# Minibinder substitutions against a Ferrimonas thioredoxin family protein

The target is a thioredoxin family protein from Ferrimonas, possibly a single domain of it.

Target sequence: MKAWRYLLAAGLLWLPVLGAAEEAEAPQLLGYEHKNLRSGEVTDLTALKGKPVAMMFFEPDCSWCIKQARLFAGLQEQCQQQFSTVLLGVHGKQIALKRTLFDLGVKLPAYQASKALLHDMGGIPATPIMLITDEQGRYRRYFRGMTEQEQLTPLLCG

Starting binder, 83 residues: DELESFFSIMEKKGLELSEEDAEIINKLRKSGEKEKVYTYISNVIKEKAKEIGASDAEELAEEYADFYMELLEEEEEEEEEEQ

Backbone model:
Amino acid sequence: MKAWRYLLAAGLLWLPVLGAAEEAEAPQLLGYEHKNLRSGEVTDLTALKGKPVAMMFFEPDCSWCIKQARLFAGLQEQCQQQFSTVLLGVHGKQIALKRTLFDLGVKLPAYQASKALLHDMGGIPATPIMLITDEQGRYRRYFRGMTEQEQLTPLLCG
Amino acid sequence: DELESFFSIMEKKGLELSEEDAEIINKLRKSGEKEKVYTYISNVIKEKAKEIGASDAEELAEEYADFYMELLEEEEEEEEEEQ
């Protein structure tokens, strides 16, 4: 009756399958619905597919977020709009997020981050945080804190 | 104070309001004359934007005045909740 346990030792054929399952495709980041802080409409970001997307999380009165967003806007211009930037607000009421956008001045698309996205990420511990997608909207890279143009250019201006 | 932050941000953008304009805006605000508040601050911002050479002065004035009215509305809601 113990001979059947050695059939599980042939389970070495299963280890490659389990490893492959852990390397499954990166999560889709553009499918979450967010409230647009400029228009008030609720939309997802799937219209941005076709080029890389820099998803930057910000919070009320975050001066480093303002600097980072201005860097993205300038980089977009330098790279002939070959990537998109969207701002995702966290850790505050919509009016406080809108005040930060008013201070920023640059008209990047800006949303209140959906609870579903924040839950799936396990929250946002600090800002700015950037998620970089591929052209299909799948997760590619993450940066925490102010990130310089030299690190971003290879990913966004390819 | 959200309203004070608004004026500080305006100053950083080169659109500093005079003390006289700020006093008039506050007076109209306290009297409850919201249409006059919007019109007054919109016109002041437009003139200030023209003085600094902004090519989009009209659009900028509308955007900023709309945001000021939104802040004013939020502040009034907070005061009513304290009652």
């Amino acid at each position: 009756m113990k001979a059947w346990r050695y059939l599980l030792a042939a389970g070495l054929l299963w280890l490659p399958v389990l490893g492959a399952a852990e390397e499954a495709e990166a999560p889709q980041l553009l499918g979450y619905e967010h409230k647009n802080l400029r228009s008030g409409e609720v939309t997802d970001l799937t219209a941005l597919k076709g080029k890389p997307v820099a998803m930057m999380f910000f919070e009320p009165d975050c001066s480093w977020c303002i600097k980072q967003a201005r860097l993205f806007a300038g980089l977009q211009e330098q790279c002939q709009q070959q990537f998109s930037t969207v701002l995702l607000g966290v850790h505050g009421k919509q009016i406080a997020l809108k005040r930060t956008l008013f201070d920023l001045g640059v008209k990047l698309p800006a949303y209140q981050a959906s609870k579903a996205l924040l839950h799936d990420m396990g929250g946002i511990p600090a800002t700015p945080i950037m998620l970089i997608t591929d052209e299909q909207g799948r997760y590619r890279r993450y940066f925490r804190g102010m990130t310089e143009q030299e690190q971003l250019t290879p990913l966004l201006c390819g | 104070d959200e309203l004070e932050s608004f004026f500080s941000i305006m100053e950083k953008k080169g659109l500093e309001l005079s003390e006289e304009d700020a006093e008039i805006i506050n007076k109209l605000r306290k009297s409850g004359e919201k249409e006059k508040v919007y019109t007054y601050i919109s016109n002041v911002i437009k003139e200030k934007a023209k003085e600094i050479g902004a090519s989009d002065a009209e659009e900028l004035a509308e955007e900023y005045a709309d945001f000021y009215m939104e802040l004013l509305e939020e502040e009034e809601e907070e005061e009513e909740e304290e009652q």

The target site centres on a helical stretch from Ile95 to Leu104, with Asp61, Arg70, Lys93 and Lys107 nearby. All structures and binding effects here are inferred by computation, not observed. Each step alters the incumbent, the best binder so far.

## Step 1: isoleucine 9 to asparagine, phenylalanine 67 to isoleucine

This mutant has diminished predicted binding. The substitutions make helix 1 more polar and remove a ring from helix 4, but neither design docks convincingly, so contacts offer no explanation. The start remains the incumbent.

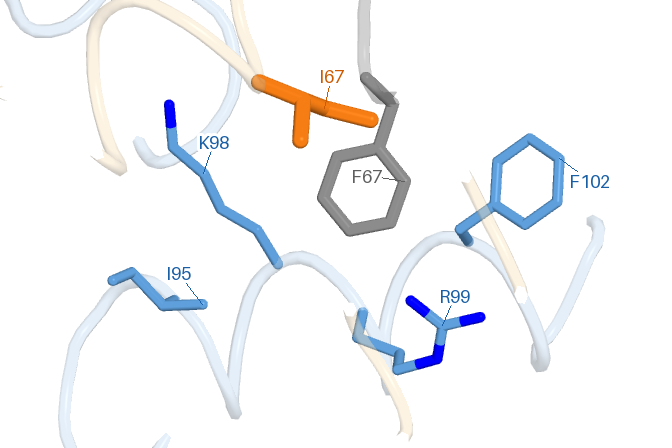
Phenylalanine 67 to isoleucine beside target Ile95, Lys98, Arg99 and Phe102, with the old side chain gray, the new orange and target residues blue. Throughout, dashed lines are the polar contacts of just the one model drawn; only those that persist from model to model count as bonds in the text.

## Step 2: glutamate 74 to tyrosine

With tyrosine introduced, predicted affinity rises sharply. A credible pose appears, in which Tyr74 on helix 4 rests against target Ile95. An aromatic ring probably covers that hydrophobic side chain better than a carboxylate can. Tyr74 is kept.

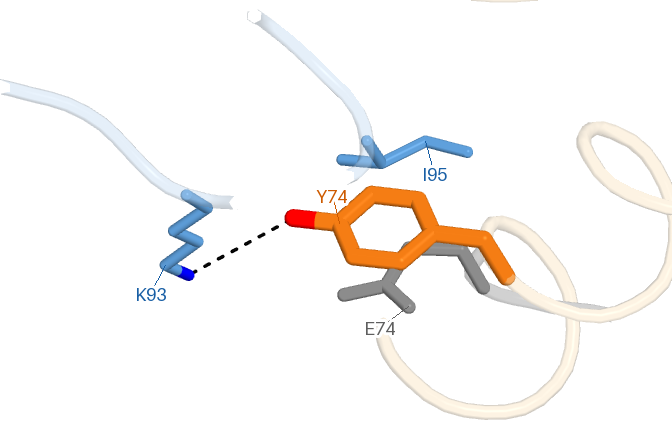
Glutamate 74 to tyrosine beside target Lys93 and Ile95.

## Step 3: serine 5 to lysine, isoleucine 9 to valine

This helix 1 pair far outperforms the incumbent in the model. Ser5 only grazes target Arg99, whereas Lys5 lies along it, despite their like charges, and forms a salt bridge with target Asp61. Val9 retains isoleucine's contacts with target Phe102 and Asp103 but leaves Arg99.

Binder Glu2, Phe6 and Phe67 also gain packing on target Ala96, Arg99 and Ile95, respectively. Both substitutions are kept, and neither can be credited alone.

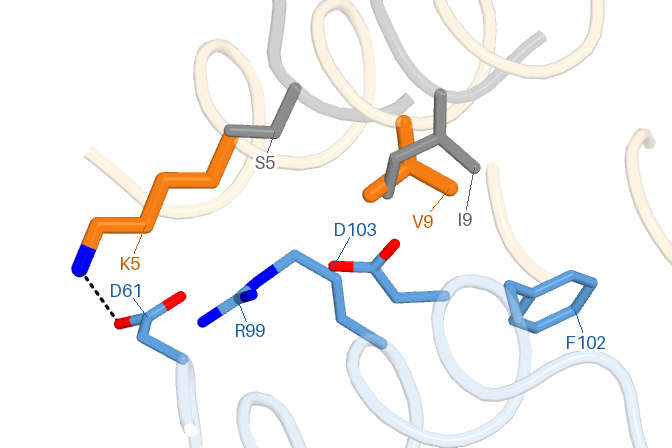
Serine 5 to lysine and isoleucine 9 to valine beside target Asp61, Arg99, Phe102 and Asp103.

## Step 4: glutamate 70 to aspartate

The aspartate mutant looks like a large predicted setback. Glu70 on helix 4 touches target Ile95 and pairs with target Lys98, while the variant has no reliable pose. Aspartate keeps the charge but may be too short, and it favors helices less. Glu70 stays.

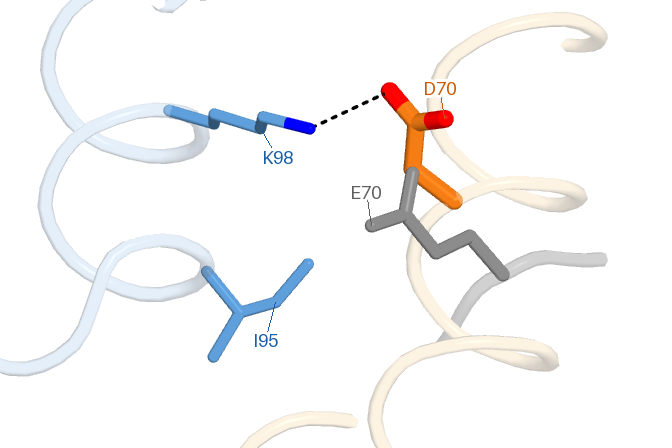
Glutamate 70 to aspartate beside target Ile95 and Lys98.

## Step 5: lysine 13 to arginine

Computationally, the arginine variant binds comparably to the incumbent. Lys13 on helix 1 leans on target Asp103 and hydrogen-bonds to its backbone, close to the like-charged target Arg70. Arg13 makes no lasting contact, so the contacts do not explain the tie. Lys13 stays.

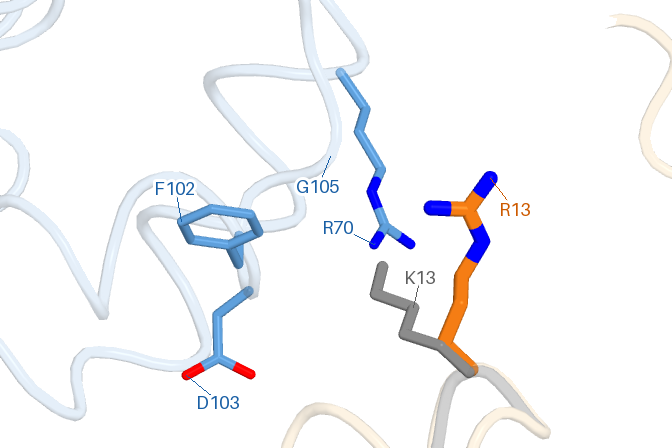
Lysine 13 to arginine beside target Arg70, Phe102, Asp103 and Gly105.

## Step 6: lysine 5 to methionine, glutamate 78 to lysine

With these installed, the binder is expected to be far inferior. Met5 still touches target Arg99 but cannot pair with target Asp61. On helix 4, Lys78 gives up glutamate's salt bridge to target Lys93.

Binder Glu2 and Phe6 lose packing, while binder Met10 and Lys13 gain contact with target Phe102, and binder Glu70 with target Lys98. The lost charge pairs plausibly outweigh these gains. Neither substitution is kept.

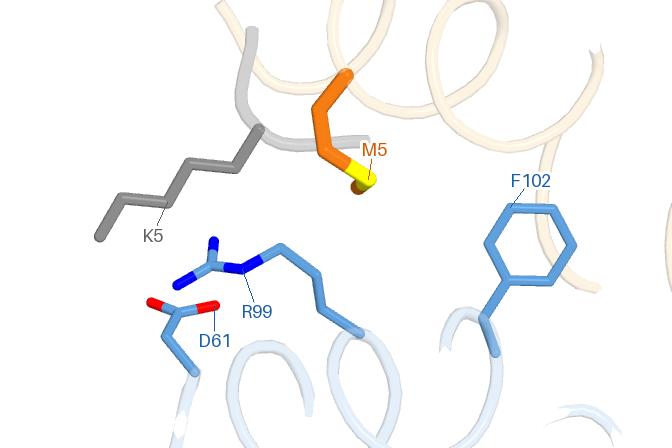
Lysine 5 to methionine beside target Asp61, Arg99 and Phe102.

## Step 7: glutamate 2 to phenylalanine, leucine 71 to lysine

Predicted binding is greatly diminished in this mutant, which no longer docks reliably. In the incumbent, Glu2 on helix 1 touches target Ile95 and Ala96 and pairs with target Arg99, while Leu71 on helix 4 meets Ile95. Removing a salt bridge or putting charge against a hydrophobic residue could each be responsible. Both are dropped.

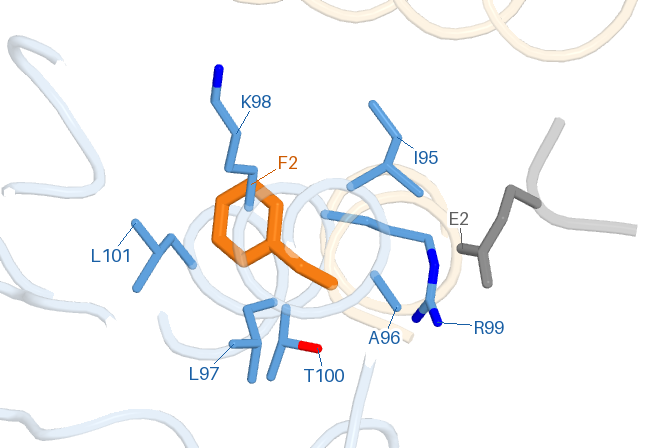
Glutamate 2 to phenylalanine, overlaid on the earlier pose, beside target Ile95 through Leu101.

## Step 8: lysine 12 to arginine

With arginine introduced, predicted affinity holds steady. Both side chains reach from helix 1 to form a salt bridge with target Asp103, suggesting that either positive group serves. Lys12 stays.

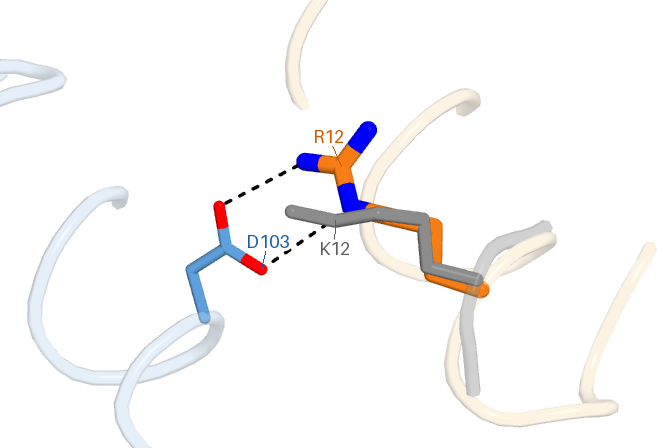
Lysine 12 to arginine beside target Asp103.

## Step 9: lysine 13 to tyrosine

Tyrosine leaves the binder far behind the incumbent in the model. No dependable pose remains to replace lysine's contacts with target Asp103. A bulky, neutral ring may fit this polar end of the target helix poorly. Lys13 stays.

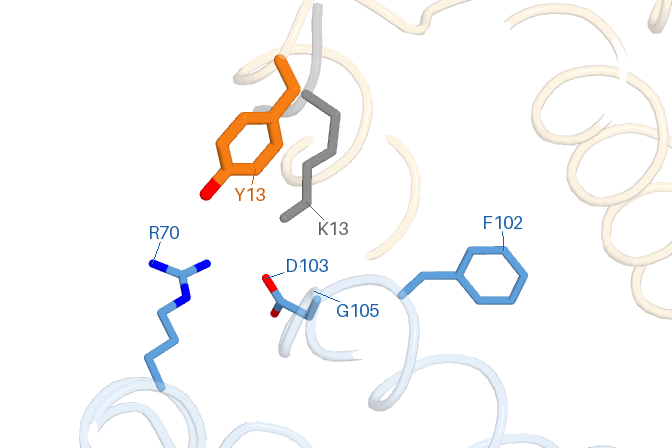
Lysine 13 to tyrosine, overlaid on the earlier pose, beside target Arg70, Phe102, Asp103 and Gly105.

## Step 10: leucine 71 to isoleucine

The isoleucine mutant looks like a predicted improvement. Both isomers pack against target Ile95, so the contacts do not distinguish them, although isoleucine's branching may fit more snugly. Ile71 is carried forward.

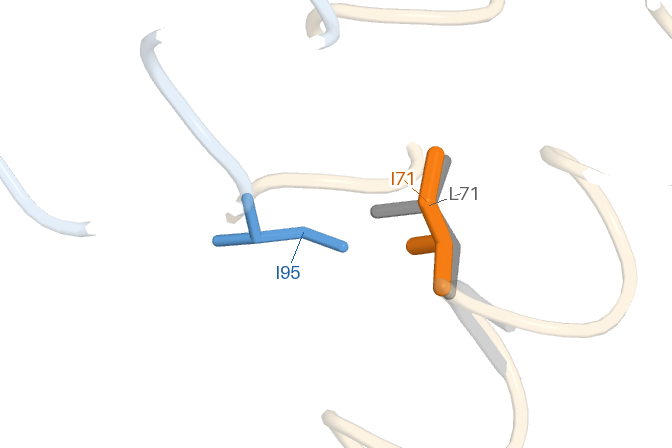
Leucine 71 to isoleucine beside target Ile95.

## Step 11: lysine 12 to glutamate, glutamate 63 to arginine

Computationally, this variant binds far less favorably than the incumbent. Glu12 faces target Asp103 with a like charge where lysine forms a salt bridge. On helix 4, Arg63 trades glutamate's pairing with target Lys107 for packing and a backbone hydrogen bond at target Phe102. Binder Lys13 also leaves Asp103. Either charge reversal may contribute, and both are dropped.

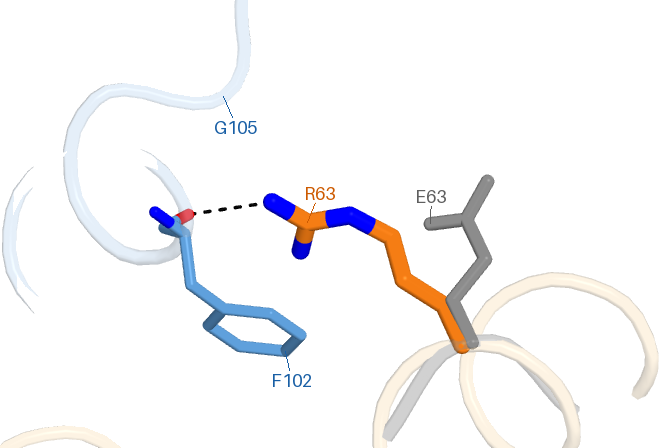
Glutamate 63 to arginine, with the old binder overlaid on the new pose, beside target Phe102 and Gly105.

## Step 12: lysine 12 to arginine, lysine 13 to arginine

With both arginines installed, the binder is expected to be roughly equivalent. Arg12 preserves the salt bridge to target Asp103. Arg13 still touches that residue, near target Arg70, but lacks lysine's backbone hydrogen bond. Retaining the charges seems sufficient here. The lysines stay.

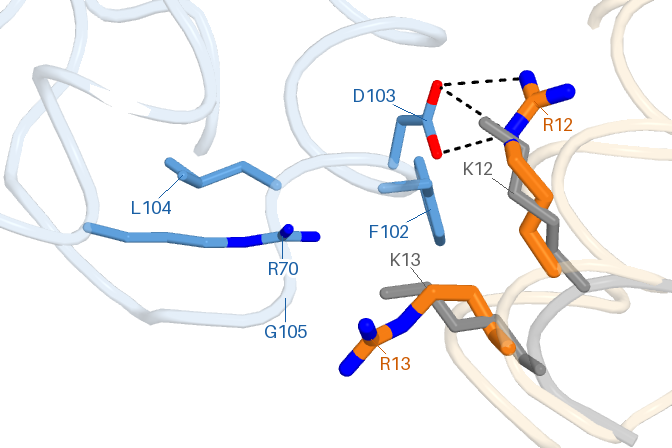
Lysines 12 and 13 to arginine beside target Arg70, Phe102, Asp103, Leu104 and Gly105.

## Step 13: phenylalanine 67 to glutamate

This mutant shows greatly diminished predicted binding and no trustworthy pose. Phe67 on helix 4 lies against target Ile95, Lys98, Arg99 and Phe102. Despite the positive charges, this patch appears to need a ring covering its nonpolar carbons more than it needs an acid. Phe67 stays.

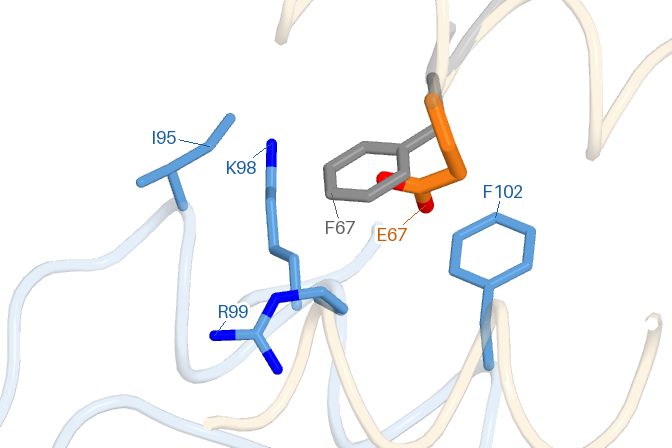
Phenylalanine 67 to glutamate, overlaid on the earlier pose, beside target Ile95, Lys98, Arg99 and Phe102.

## Step 14: lysine 13 to arginine

With arginine introduced, now alongside binder Ile71, predicted affinity falls. Arg13 abandons target Asp103 and hydrogen-bonds to the backbone of target Phe102. Given the ties in steps 5 and 12, arginine seems an inconsistent substitute that settles differently with context. Lys13 stays.

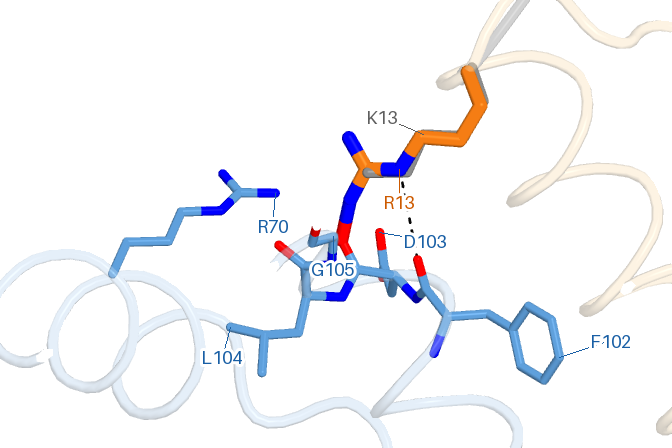
Lysine 13 to arginine beside target Arg70, Phe102, Asp103, Leu104 and Gly105.

## Step 15: phenylalanine 6 to alanine, lysine 13 to tyrosine

This pair falls far short of the incumbent in the model, with no convincing pose. Alanine removes the helix 1 ring that covers target Arg99 and Phe102. Tyr13 alone disrupts docking in step 9, however, so the cost of losing Phe6 is unknown. Both are dropped.

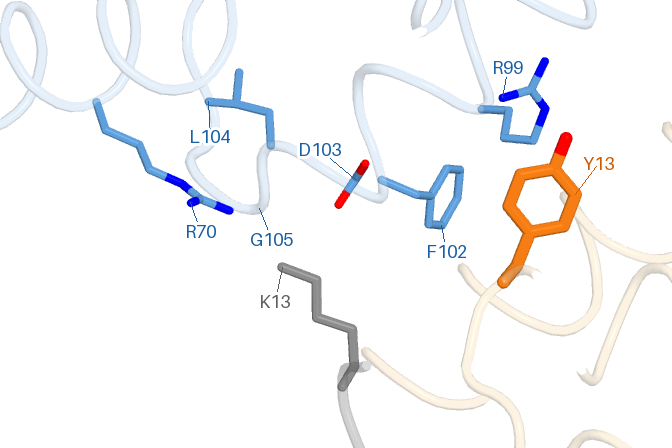
Lysine 13 to tyrosine, overlaid on the earlier pose, beside target Arg70, Arg99 and Phe102 through Gly105.

## The resulting design

The best design carries Lys5, Val9, Ile71 and Tyr74. It docks confidently and is predicted to bind far better than the start.

Final sequence: DELEKFFSVMEKKGLELSEEDAEIINKLRKSGEKEKVYTYISNVIKEKAKEIGASDAEELAEEYADFYMEILEYEEEEEEEEQ

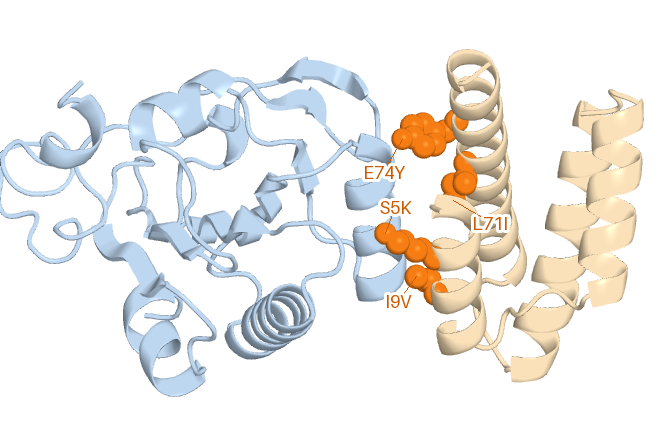
The final complex, with the target pale blue, the binder pale orange and side chains that differ from the start as orange spheres.

## What the target wants

The predictions favor a hydrophobic centre built from binder helices 1 and 4. Phe67 spans target Ile95 to Phe102, while Phe6, Val9 and Tyr64 also meet Phe102. Ile71 and Tyr74 cover Ile95, and the tyrosine hydrogen-bonds to target Lys93.

Around this centre, they favor complementary charges, although several are tested only in paired substitutions. Binder glutamates 2, 63, 70 and 78 pair with target Arg99, Lys107, Lys98 and Lys93, respectively. Binder Lys5 pairs with target Asp61, and either lysine or arginine at 12 with target Asp103. Lysine is the most dependable choice tried at 13.

The models argue against an acid at binder position 67, aspartate at 70, tyrosine at 13, and combinations that remove or reverse the surrounding charges.